Engineer: The target is a RidA family protein from Gammaproteobacteria, and its site is a patch of helices and loops with a little strand. Our binder is a nanobody, numbered sequentially rather than by an antibody scheme.

Target: MFIKLVRNLVLLSSTLLFCSISTADSKIERKMYNPWEAEIGYSQVVIAGNNVYLSGIASDKATLEEQVREIYTLIQNTLKDNNLGMESIVKQVIYTTDIEAFKKLGKVRKEKFREGQYPSSTLVEVQRLYSPNHLVEIEVVAFKELTYQGINLVID

Starting nanobody: QVQLVESGGGLVQAGGSLRLSCAASRSVFAISTMGWYRQAPGKQRELVADITDGGSTNYADSVKGRFTIARDNAKNTAYLQMNSLKPEDTAVYYCNAKVSGQPGGELWGQGTQVTVSS

Backbone model:
Amino acid sequence: MFIKLVRNLVLLSSTLLFCSISTADSKIERKMYNPWEAEIGYSQVVIAGNNVYLSGIASDKATLEEQVREIYTLIQNTLKDNNLGMESIVKQVIYTTDIEAFKKLGKVRKEKFREGQYPSSTLVEVQRLYSPNHLVEIEVVAFKELTYQGINLVID
Amino acid sequence: QVQLVESGGGLVQAGGSLRLSCAASRSVFAISTMGWYRQAPGKQRELVADITDGGSTNYADSVKGRFTIARDNAKNTAYLQMNSLKPEDTAVYYCNAKVSGQPGGELWGQGTQVTVSS
């Protein structure tokens, strides 16, 4: 009686394990928001496992300060569309045409982040961005955490 | 993907009115300017009216005082009220939206026919 029961438990275990493995190989998801993404050849959002990559975002506002504020709002909106908040950002790269002007905007760059939740960051000066009026462009990488009833799960 | 959904065109007698509507479908991006262009047969596409997200308006001289543009930023929707319509207003009307900060950053509607009979 015990040997038969143990054999059946082992068989059930093996079946569940195979089902789990087959669902773990998730595909790379690419999300396009605007028609020019396909025309040019990029995706605004790429999801690969728990990592969420945003293509650089720029702004047509008149001033550097306005561009920075708008860009972080657009990043926040894009993350929200993917069920994420600003706290999910683990890396940012800030490209600017005027690094000394950008350094003066420390308060502005922090407005959408909470203390203790600042991302890894690179700030660099470049000669120009895509459009002549773009003074700053920001790209981010976010990380999805899966939480189930108080347990943090990371799915590879 | 973001799309512009247009409505409100049609056939109307001279002196009549039409109201065009254009909604940007689910957009996470800022739309800085929305408006209409029109193209009559054999003519170049021309601006009719536009409106910024701050409410600043611009009108072609040929429509000033007859057309009114308005915008609901919460719905990403623009409206063109066309009053005192003339046969010269006959054209395909294209909604346009400028999306902030990306290369090639304009959206165009498929166009709405407006026909003003005498």

Analyst: Every structure and outcome here is computed, with no measured affinity behind it. In the starting model, the binder's N-terminus and CDR1 lie around target Tyr33, Asn77 and Asp81. CDR2 reaches target Lys61, and CDR3 meets Trp36, Asp60, Glu70 and Tyr130. Each trial adds a mutation to the best design so far, the reference, and is compared with it.

Engineer: In CDR1, binder Val28 rests against target Tyr33, Asn77, Thr78 and Asp81, with a backbone hydrogen bond to Asn77. True or false: V28T strengthens predicted binding.

Analyst: False; predicted binding is essentially unchanged, and Val28 stays. Threonine keeps the same neighbours without the hydrogen bond. Its similar shape probably preserves the fit.

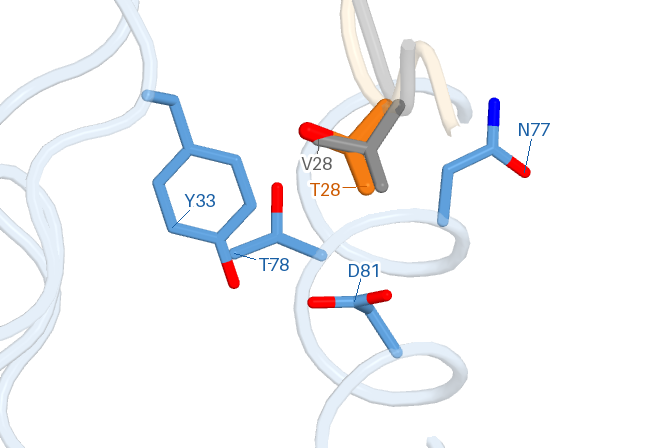
V28T beside target Tyr33, Asn77, Thr78 and Asp81, with the old side chain gray, the new one orange and target residues blue. Only one of the repeated predictions is pictured each time, with dashes for its possible hydrogen bonds; some don't hold up in repeat predictions, and the text doesn't count them.

Engineer: Binder Asp53, in CDR2, forms a salt bridge with target Lys61. How's binding affected by D53W?

Analyst: Negatively, in the prediction, so we keep Asp53. The variant has no reliable modelled placement, but a bulky neutral ring cannot replace a charge pair, which may explain the loss.

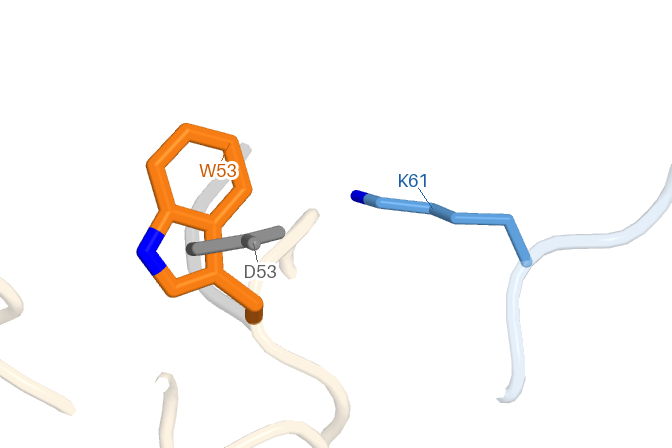
D53W shown with target Lys61.

Engineer: In CDR3, the backbone of binder Gly101 hydrogen-bonds to target Asp60. Does G101L cost us anything in binding?

Analyst: Yes, predicted binding weakens, and the reference stands. The new contacts are too uncertain to describe. Leucine may need room that this part of the loop lacks.

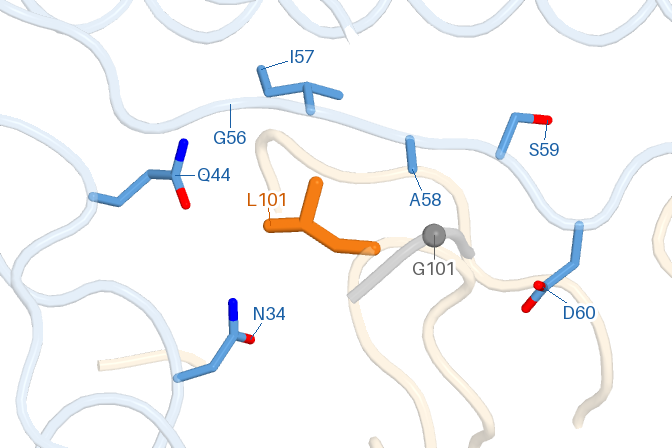
G101L among target Asn34, Gln44, Ala58, Ser59 and Asp60.

Engineer: Take the same glycine, with its bond to target Asp60. What is the expected affinity change for the G101A variant?

Analyst: A decrease, again without a trustworthy structure, so Gly101 stays. Since even a methyl group is unfavourable, I infer either very tight space or a backbone turn that only glycine adopts easily.

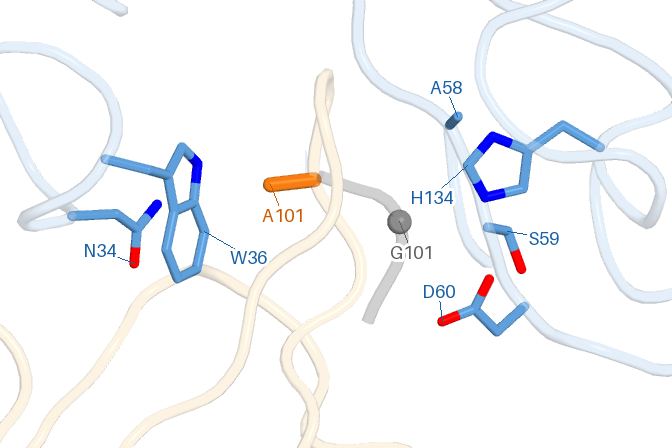
G101A near target Trp36, Ala58, Asp60 and His134.

Engineer: Next door in CDR3, binder Gln102 lies against target Trp36. What does Q102S do to the strength of the complex?

Analyst: It is predicted to strengthen it, and this becomes the reference. Ser102 trades the Trp36 contact for a hydrogen bond to target Glu137. Binder Ala30 also settles against target Leu74, and binder Ser100 against target Asp60. A short hydroxyl side chain suits a carboxylate partner and may let both loops sit closer.

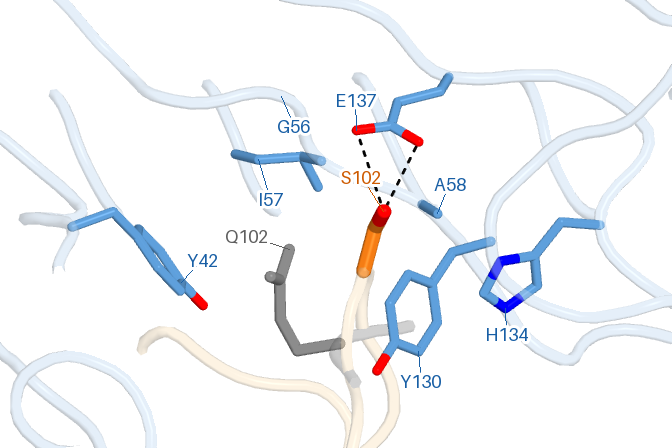
Q102S with target Tyr42, Tyr130, His134 and Glu137.

Engineer: Binder Ser27, in CDR1, only grazes target Asn77. True or false: S27V strengthens binding to the target.

Analyst: False; predicted binding gets much weaker, and we keep serine. No dependable bound arrangement emerges, and so faint an original contact doesn't explain the drop. Valine branches close to the backbone and might distort the loop.

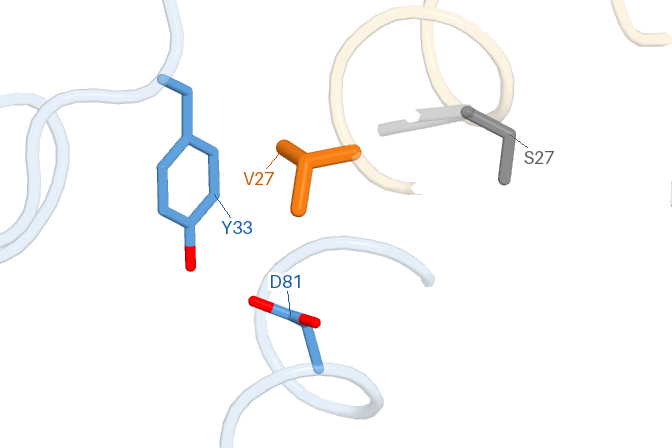
S27V shown with target Tyr33 and Asp81.

Engineer: In the reference, binder Phe29 of CDR1 leans on target Tyr33. How's binding affected by F29V?

Analyst: Positively, by prediction, and the mutation is carried forward. Val29 only brushes target Asn34 and Leu74, but binder Val2 now packs against Tyr33, and the backbone of binder Ser27 hydrogen-bonds to target Asn77. Removing the large ring probably helps its neighbours seat.

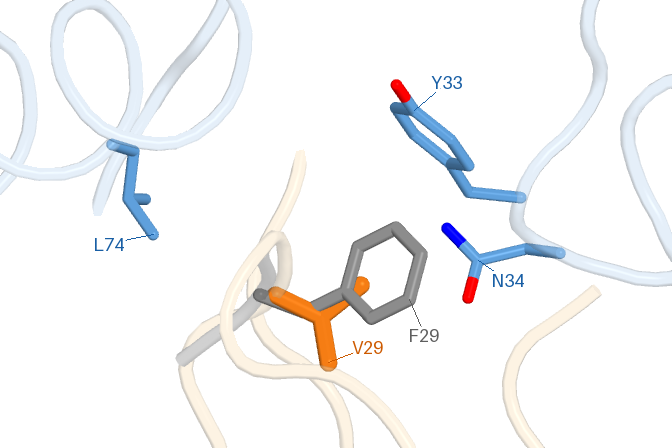
F29V beside target Tyr33, Asn34 and Leu74.

Engineer: Binder Gly101 now makes only glancing contact with target Ala58, Asp60 and His134. Does G101R cost us anything in binding?

Analyst: Yes, much of the predicted binding is lost, so glycine remains. Arginine could in principle pair with Asp60, but there is no credible pose to support that. As with leucine and alanine, the likely trouble is having a side chain here at all.

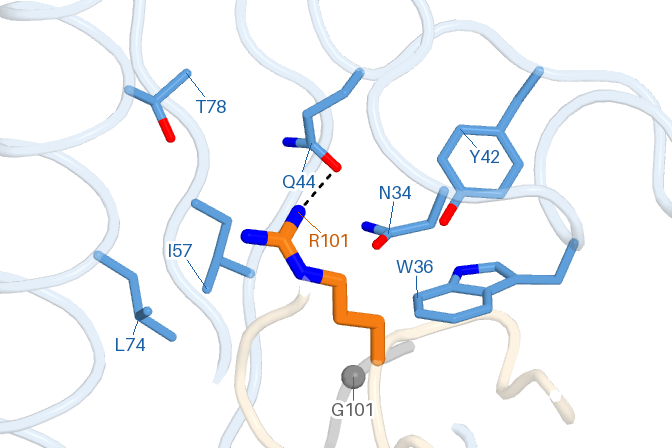
G101R among target Asn34, Trp36, Tyr42 and Gln44.

Engineer: Binder Ser100, in CDR3, sits against target Asp60 and hydrogen-bonds to it. What is the expected affinity change for the S100K variant?

Analyst: A large decrease, and Ser100 stays. The lysine's contacts can't be assigned with confidence. Its charge looks suited to an acidic neighbour, but I suspect the site needs a short hydrogen-bonding group and cannot fit the long chain.

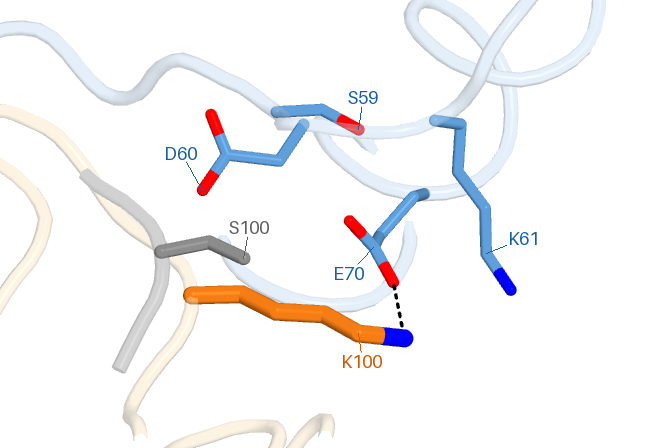
S100K with target Ser59, Asp60, Lys61 and Glu70.

Engineer: Binder Leu107, at the end of CDR3, nestles against target Pro35 and Trp36. What does L107F do to the strength of the complex?

Analyst: It weakens it greatly in the prediction, so we retain leucine. The binder's position becomes uncertain. Both residues are hydrophobic, which suggests that shape matters and a rigid, flat ring fits poorly.

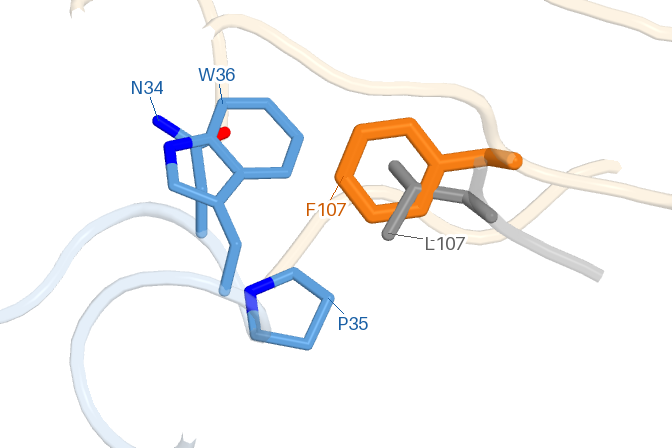
L107F beside target Asn34, Pro35 and Trp36.

Engineer: Binder Ser27 now has its backbone hydrogen bond to target Asn77. True or false: S27W strengthens binding to the target.

Analyst: False; modelled binding is about the same, and the reference is unchanged. Trp27 keeps the bond, and binder Arg26 gains contact with target Tyr33. A backbone bond needs no particular side chain, and tolerance of tryptophan argues that bulk wasn't valine's problem.

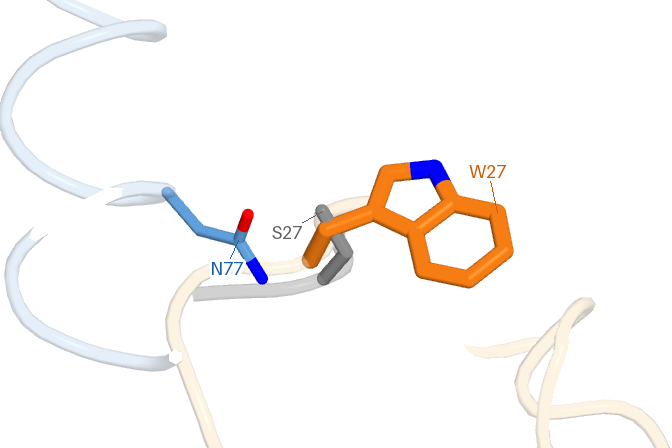
S27W shown with target Asn77.

Engineer: Binder Ser102 touches target Tyr130 and hydrogen-bonds to Glu137. How's binding affected by S102Y?

Analyst: Positively, as computed, making this the reference. Tyr102 lies against target Trp36 and hydrogen-bonds to target Gln44. The loop's other contacts shift too. Binder Ser100 exchanges its earlier Asp60 contacts for hydrogen bonds to the target's Asp60 backbone and Glu70. Binder Gly101 regains its backbone bond to Asp60, while binder Pro103 loses its own to Trp36. Tyrosine probably helps by offering an aromatic face and a hydroxyl together.

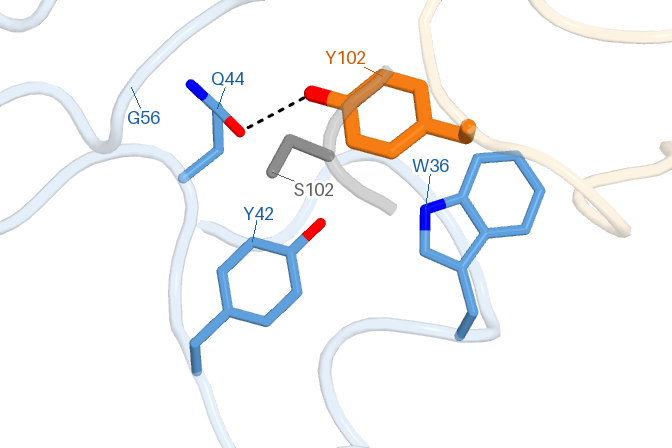
S102Y, with the old binder laid onto the new pose, near target Trp36, Tyr42, Gln44 and Gly56.

Engineer: Binder Ala30, in CDR1, is tucked against target Glu70 and Leu74. Does A30S cost us anything in binding?

Analyst: Yes, predicted binding falls sharply, so Ala30 stays. Serine keeps both contacts and adds a hydrogen bond to Glu70. Binder Tyr102 gains a backbone bond to target Tyr42 and contacts with Ala58 and Tyr130, but leaves Trp36. Binder Val2 loses its packing with target Tyr33, and binder Gly101 its bond to target Asp60. The hydroxyl may pull the binder into a position that sacrifices more valuable contacts than it adds.

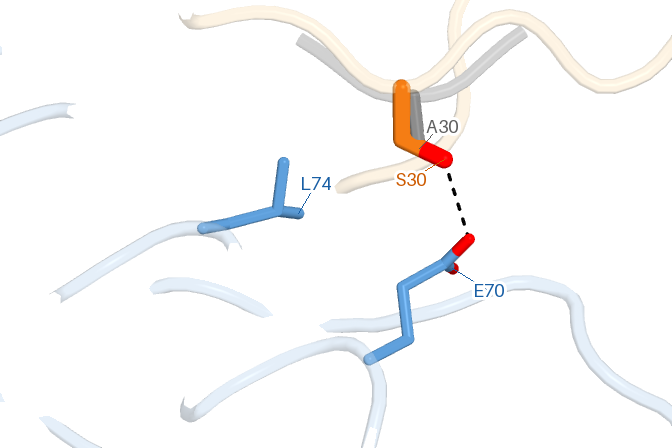
A30S beside target Glu70 and Leu74.

Engineer: Binder Ser27 still bonds through its backbone to target Asn77. What is the expected affinity change for S27V on the present reference?

Analyst: A large decrease, as before, and serine stays. Val27 has no stable contact with the target. The binder also loses the Val2 packing against target Tyr33, the Gly101 bond to target Asp60 and the Tyr102 bond to target Gln44. That fits the idea that branching near the backbone reshapes CDR1 and unsettles the wider interface.

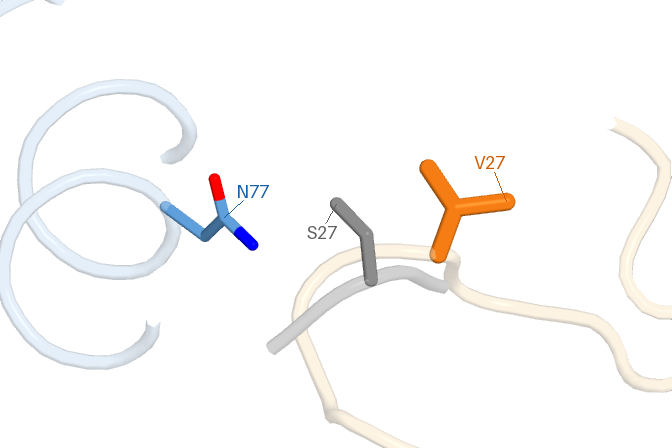
S27V shown with target Asn77.

Engineer: Binder Glu106, in CDR3, just skims target Trp36. What does E106R do to the strength of the complex?

Analyst: Nothing notable is predicted, so we keep Glu106. Arginine touches Trp36 just as lightly. Tolerance of a charge reversal suggests that this side chain contributes little to the interface.

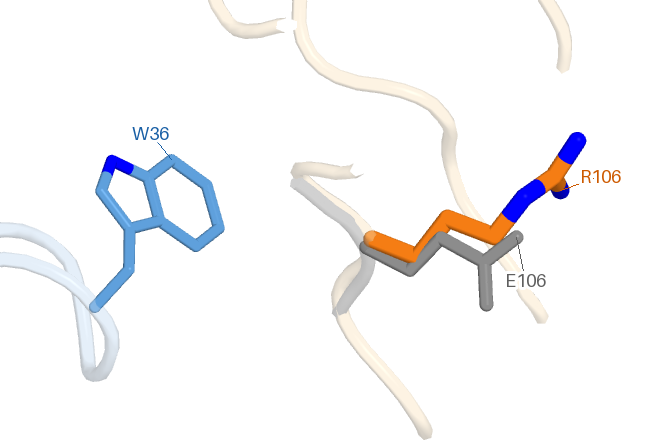
E106R near target Trp36.

Engineer: Binder Val99, also in CDR3, presses against target Trp36. True or false: V99A strengthens binding to the target.

Analyst: False; predicted binding gets far weaker, and Val99 stays. The modelled complex is too uncertain to read, but alanine is probably too short to cover the tryptophan ring as valine does.

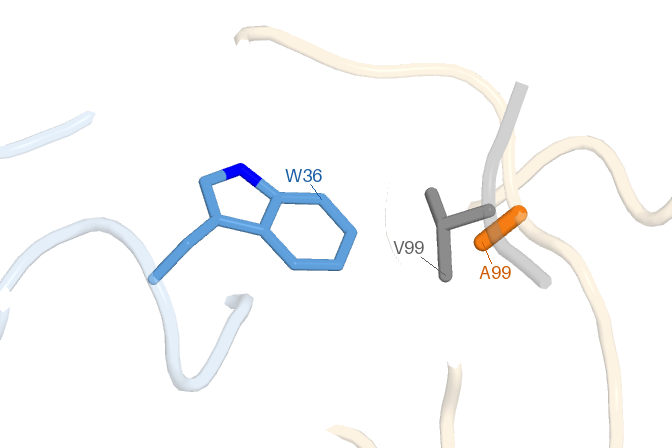
V99A beside target Trp36.

Engineer: Which design comes out best overall?

Analyst: F29V+Q102Y, with position 102 reached by way of serine. It is predicted to bind far better than the start, though confidence in its interface is only moderate.

Its sequence: QVQLVESGGGLVQAGGSLRLSCAASRSVVAISTMGWYRQAPGKQRELVADITDGGSTNYADSVKGRFTIARDNAKNTAYLQMNSLKPEDTAVYYCNAKVSGYPGGELWGQGTQVTVSS

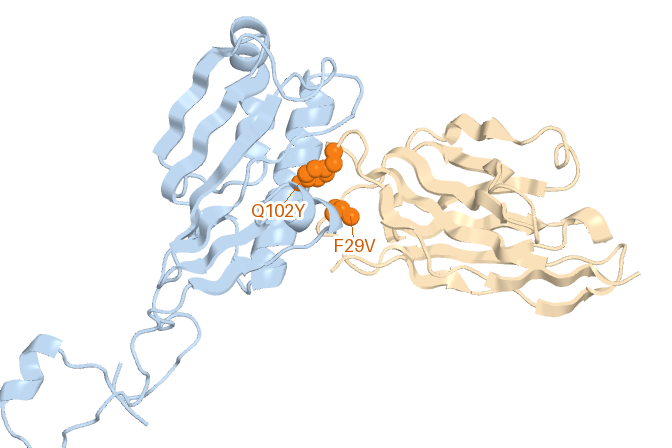
The whole final complex, with the target pale blue, the binder pale orange and the side chains changed by F29V+Q102Y as orange spheres.

Engineer: So what does this target want from a binder?

Analyst: The predictions favor well-fitted hydrophobic cover for target Trp36, supplied by binder Val99, Leu107 and Tyr102, with the tyrosine also bonding to target Gln44. Around target Asp60, Lys61 and Glu70, they favor a small hydroxyl at binder position 100, glycine at 101 and an acid at 53, although that acid also lies near the like charge of Glu70.

Around target Tyr33, Asn77 and Asp81, the modelled contacts come from binder Val2, Arg26, Val28 and the Ser27 backbone. Valine is favored over phenylalanine at binder position 29, and alanine over serine at 30. Binder Pro103 meets target Tyr130 and His134, but like Val2 and Arg26 it is untested by mutation.

The predictions argue against any side chain at binder position 101, lysine at 100, valine at 27, tryptophan at 53, phenylalanine at 107 and shrinking 99. They tolerate V28T, S27W and E106R without gain. Judge each mutation by the whole interface, because giving up a contact can help and adding a hydrogen bond can hurt.